Scientist: The target is a tetratricopeptide repeat protein from Candidatus Peregrinibacteria: MMAERAPQDVSATDVEIECLQEHLRAVYGDSERGGPVLARLGDALCQAGRLQEALGRYEAAAGHLRTTNQMHEHDDVLRRISEVRELLRKRQSTPGQTIEEGAE

The starting minibinder is: SNEIKVDIYDMLEVSMESVEKPDSKKAKNSLKEKKKTIKRAKGNPQYTKPLKMFLMMTKIAISKAENMPDSEEREELLEVLEEEKEALEEALA

How does it sit?

Colleague: Two binder helices lie against a helical face of the target. On helix 1, Val6 and Tyr9 meet at the target's Ala26, while Asp10 and Glu13 pair with its Arg33 and Arg40. On helix 3, Met53, Met56, Met57 and Ile60 cover the target around Val15 and Cys19. All structures and binding changes here are predictions, not measurements.

Scientist: The first round mutates the binder's valine 6 to isoleucine. Claim: it binds better than the parent, our best design so far. Agree or disagree?

Colleague: Disagree; it's predicted about equal. Both side chains touch the target's Ala26, Val27 and Arg33, so the extra carbon finds no new partner.

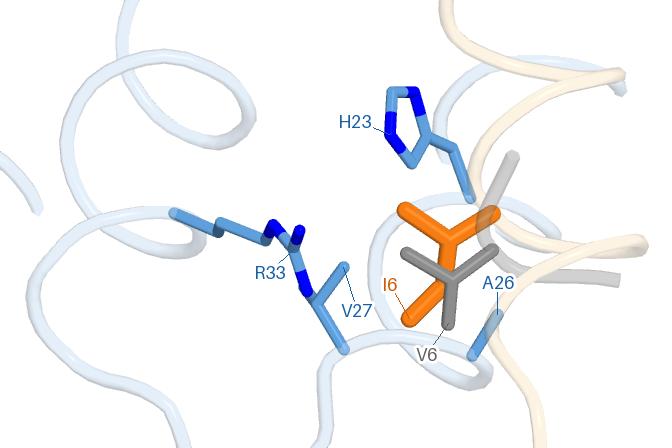
Valine 6 to isoleucine near Ala26, Val27 and Arg33, with the old side chain gray, the new orange and target residues blue. Only one of the repeated predictions is pictured each time, with dashes for its possible hydrogen bonds; the discussion ignores those that don't recur across predictions.

Scientist: Any binding benefit from tyrosine 9 to serine?

Colleague: None. It's a large predicted liability. The ring lies against the target's Glu22, His23 and Ala26. Serine is probably too small to replace it, and the binder has no reliable placement.

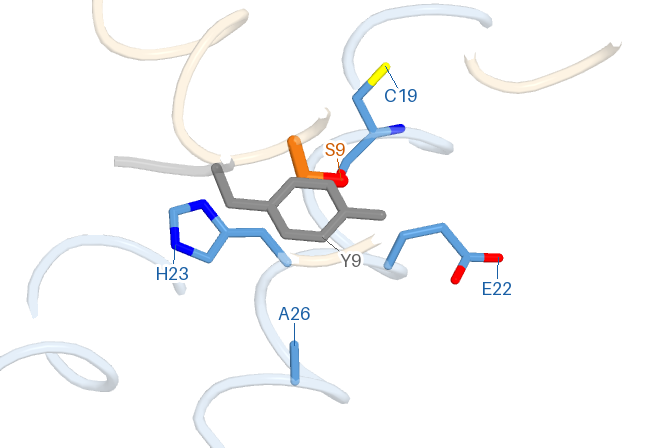
Tyrosine 9 to serine, with target Glu22, His23 and Ala26.

Scientist: Aspartate 10 to leucine, with lysine 49 to histidine. Claim: variant and parent bind about equally. True or false?

Colleague: True, as modelled. Leu10 trades a hydrogen bond to the target's His23 and a salt bridge to Arg33 for packing on His23. His49, on helix 3, only grazes target Glu22, losing lysine's salt bridge. The new packing may offset those losses.

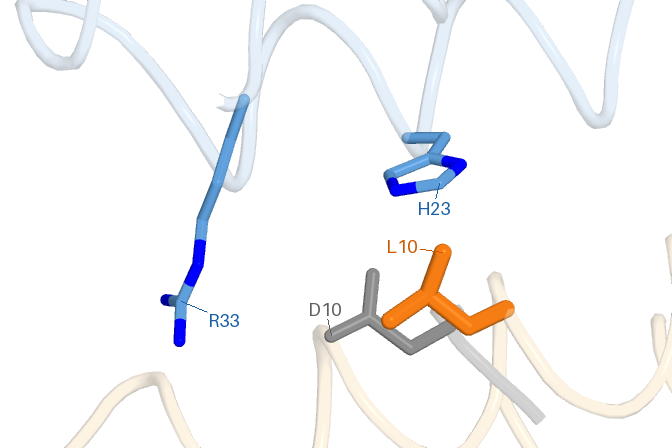
Aspartate 10 to leucine, with target His23 and Arg33.

Scientist: Methionine 57 to histidine, with lysine 64 to tyrosine. A better binder, agreed?

Colleague: No, it's predicted far worse. Met57 rests on the target's Glu16 and Cys19, while Lys64 has no steady contact. The variant's position is uncertain. A rigid, polar ring may fit poorly at 57, but either mutation could be responsible.

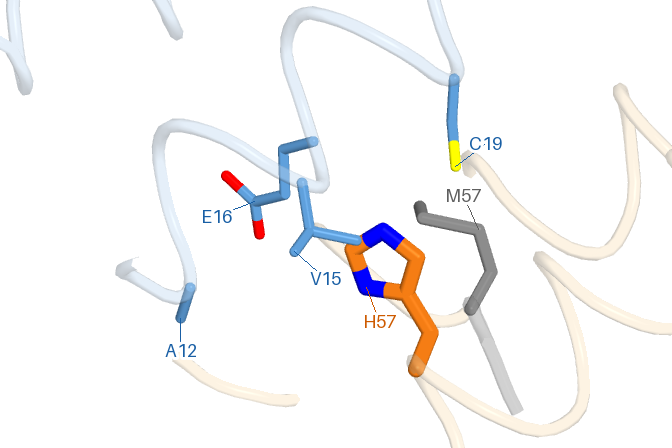
Methionine 57 to histidine, with target Val15, Glu16 and Cys19.

Scientist: Any benefit from methionine 57 to arginine?

Colleague: None; predicted binding is worse. Arginine keeps both contacts and adds a salt bridge to target Glu16, but approaches the target's positive Arg40. Binder Tyr9 gains target Cys19, while Met53 loses Glu22. Repulsion and shifted packing may outweigh the bridge.

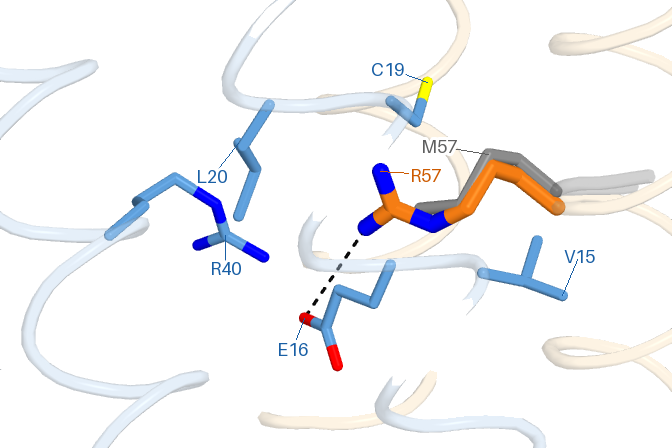
Methionine 57 to arginine, with target Glu16, Cys19 and Arg40.

Scientist: Tyrosine 9 to leucine, with methionine 16 to asparagine. About equal to the parent, true or false?

Colleague: False; it's computed to bind far worse, with no dependable placement. The binder's Met16 has no steady target contact, so I suspect the lost ring, though the mutations aren't separated.

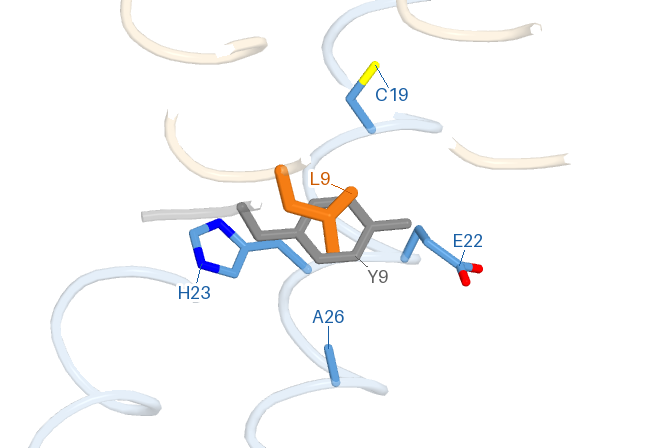
Tyrosine 9 to leucine, with target Glu22, His23 and Ala26.

Scientist: Claim: tyrosine 9 to methionine improves binding.

Colleague: Disagree; it's predicted worse. Methionine keeps the target's Glu22 and His23 and reaches Cys19, but loses Ala26, and binder Val6 loses Arg33. A flexible chain seems only a partial substitute for a flat ring.

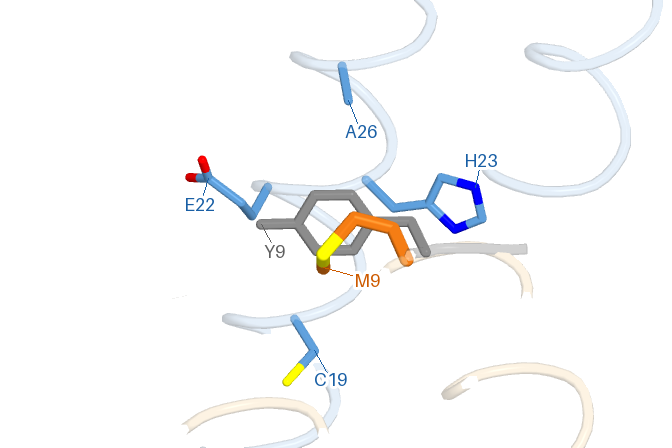
Tyrosine 9 to methionine, with target Cys19, Glu22, His23 and Ala26.

Scientist: Any benefit from tyrosine 9 to leucine, with methionine 56 to leucine?

Colleague: None. It's a large predicted liability. Met56 touches the target's Val15 in the parent, but this variant can't be placed reliably. Both variants with Leu9 fare badly, which casts suspicion on that shared mutation.

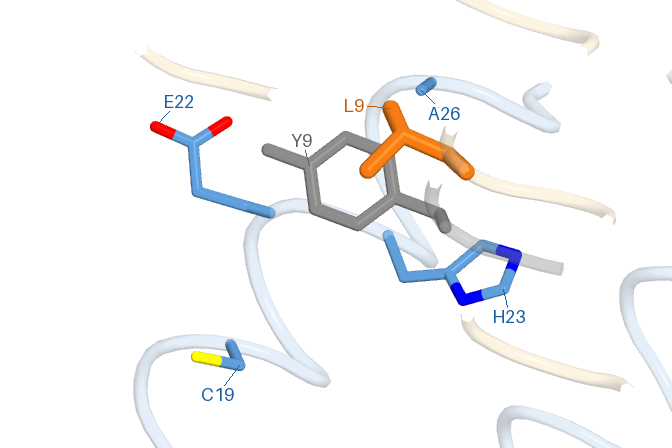
Tyrosine 9 to leucine, with target Cys19, Glu22, His23 and Ala26.

Scientist: Claim: aspartate 10 to glutamate leaves binding about the same.

Colleague: False; it's predicted to bind better and becomes the parent. Glu10 keeps the salt bridge to target Arg33 but drops the hydrogen bond to His23. The contacts don't explain the gain, though glutamate's longer reach or greater helix preference might.

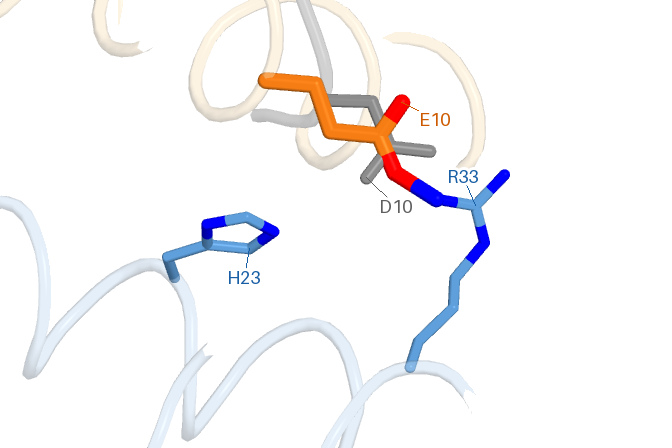
Aspartate 10 to glutamate, with target His23 and Arg33.

Scientist: Tyrosine 9 to phenylalanine, with leucine 12 to isoleucine. Would you agree that binds better?

Colleague: Yes, as modelled, and both carry forward. Phe9 keeps the ring's contacts and adds target Cys19, which binder residue 12 touches before and after. Binder Glu13 loses its contact with target Leu20 and a hydrogen bond to His23. Shedding the hydroxyl may seat the ring better, but the credit can't be divided.

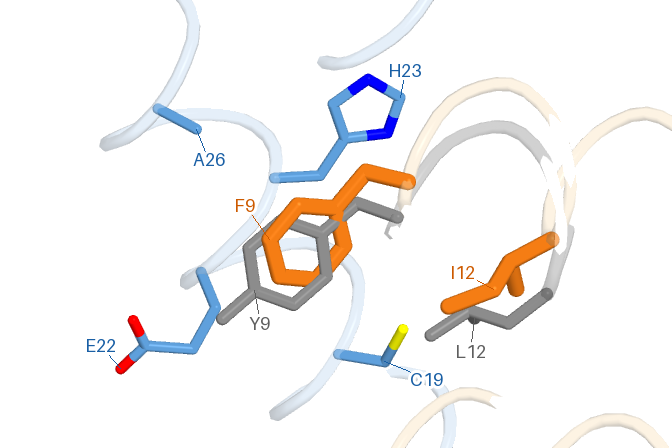
Tyrosine 9 to phenylalanine and leucine 12 to isoleucine, with target Cys19, Glu22, His23 and Ala26.

Scientist: Any benefit from asparagine 2 to phenylalanine, with methionine 53 to glutamate?

Colleague: None; predicted binding is far worse. In a binder loop, residue 2 swaps a hydrogen bond to the backbone of target Ala26 for packing. Residue 53 loses the target's Glu18 and Cys19 and puts negative charge beside Glu22. Both changes could hurt.

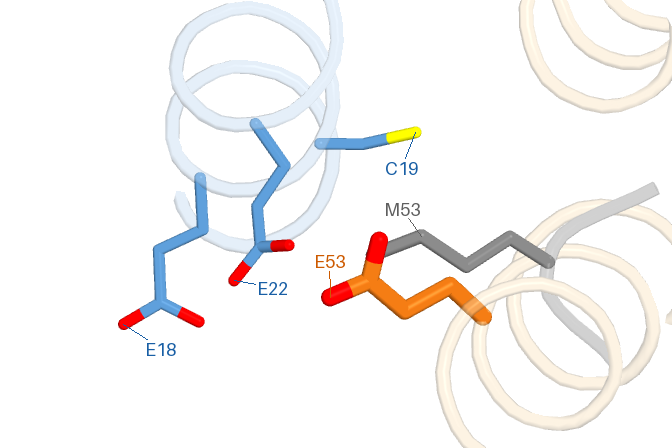
Methionine 53 to glutamate, with target Glu18, Cys19 and Glu22.

Scientist: Phenylalanine 9 to glutamate binds about like the parent. True or false?

Colleague: False; it's predicted far worse, and its placement is uncertain. An acid replaces the ring spanning the target's Cys19 to Ala26, probably losing packing and repelling Glu22.

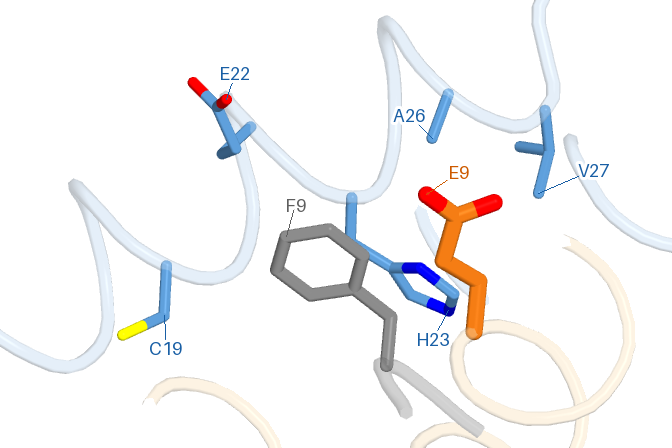
Phenylalanine 9 to glutamate, with target Cys19, Glu22, His23 and Ala26.

Scientist: Claim: valine 6 to isoleucine, with glutamate 13 to arginine, binds better.

Colleague: Disagree; it's computed to be about equal. Ile6 keeps valine's contacts. Arg13 still touches target Arg40 but loses that salt bridge and the His23 contact, and binder Glu10 loses its bridge to Arg33. Those bridges appear dispensable here.

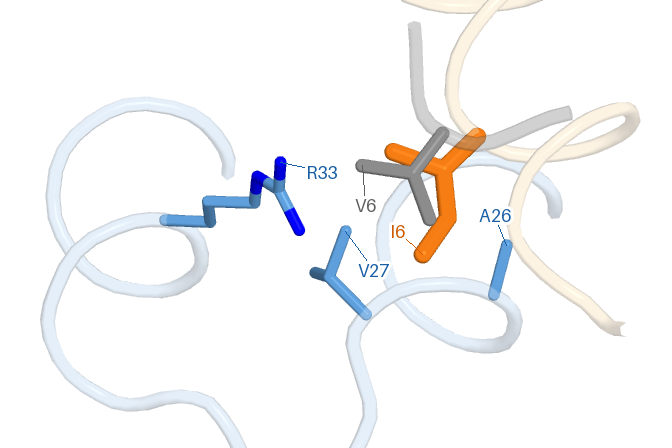
Valine 6 to isoleucine, with target Ala26, Val27 and Arg33.

Scientist: Any benefit from phenylalanine 9 to leucine, with leucine 78 to lysine?

Colleague: None. It's a large predicted liability. Leu9 keeps the target's Glu22 and His23 but loses Cys19 and Ala26. Binder Lys5 gains a bridge to Glu22, while binder Glu20 loses one to Arg40. Ring loss again looks likely, though Lys78, on helix 4 without steady target contact, might disturb the fold.

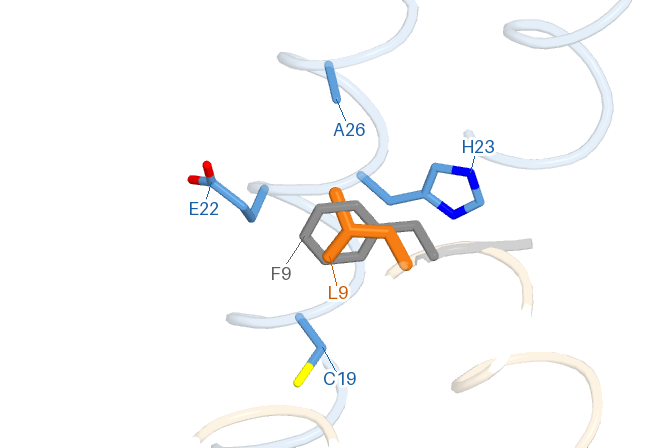
Phenylalanine 9 to leucine, with target Cys19, Glu22, His23 and Ala26.

Scientist: Lysine 5 to phenylalanine, with methionine 57 to leucine. About equal, true or false?

Colleague: False; predicted binding is far worse. In the parent, Lys5 touches target Ala26, and Met57 covers Val15, Glu16 and Cys19. The variant has no trustworthy placement. Branched leucine may fit worse than methionine, but Phe5 could equally be responsible.

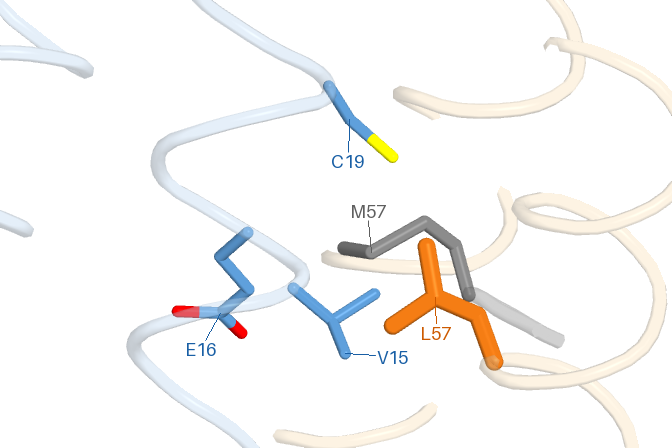
Methionine 57 to leucine, with target Val15, Glu16 and Cys19.

Scientist: Claim: glutamate 13 to methionine, with lysine 26 to arginine, makes a better binder.

Colleague: Agree, it's predicted better, and both carry forward. Met13 gives up the salt bridge but still lies against the target's His23 and Arg40, perhaps because a nonpolar chain suits their flat faces. Binder residue 26, on helix 2, has no steady target contact either way, though it could contribute indirectly.

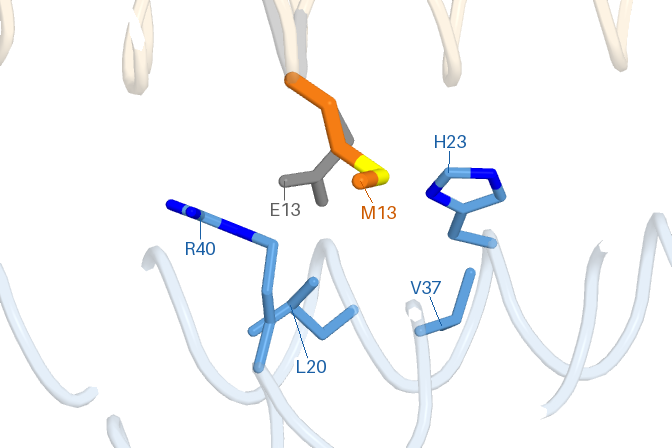
Glutamate 13 to methionine, with target His23 and Arg40.

Scientist: Any benefit from lysine 64 to arginine?

Colleague: No predicted benefit, no harm, so lysine stays. Arginine adds a salt bridge to target Glu16 where there was no steady contact. Perhaps it's too exposed to water to matter.

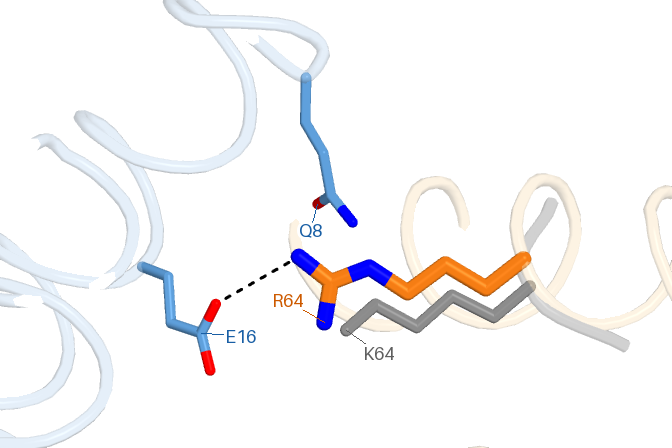
Lysine 64 to arginine, with target Gln8 and Glu16.

Scientist: Which design is best overall?

Colleague: The one carrying Phe9, Glu10, Ile12, Met13 and Arg26. It has a confidently modelled interface and is predicted to bind far better than the start: SNEIKVDIFEMIMVSMESVEKPDSKRAKNSLKEKKKTIKRAKGNPQYTKPLKMFLMMTKIAISKAENMPDSEEREELLEVLEEEKEALEEALA

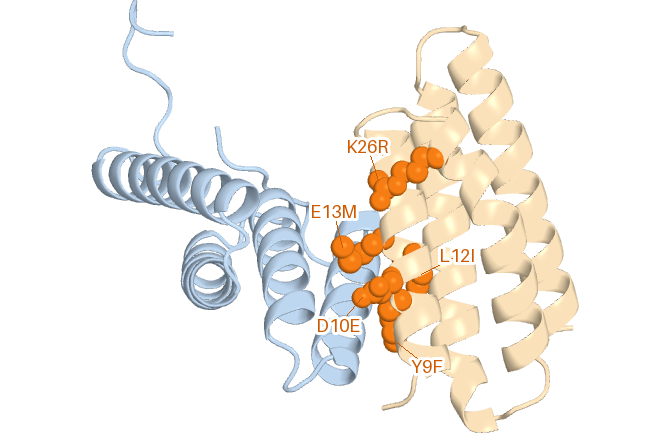
The final complex, with the target pale blue, the binder pale orange and side chains changed from the start as orange spheres.

Scientist: So what does this target want?

Colleague: The predictions favor an aromatic ring at binder position 9, spanning the target's Cys19, Glu22, His23 and Ala26. Around it they favor nonpolar packing: valine or isoleucine at 6, Ile12 and Met13 as they appear in the best design, and Met53, Met56, Met57 and the unvaried Ile60 around target Val15 and Cys19. Glutamate is preferred to aspartate at 10, facing target Arg33.

They argue against small, aliphatic or acidic replacements at 9, arginine at 57 and, less certainly, an acid at 53. An added salt bridge alone is no reason to expect tighter binding.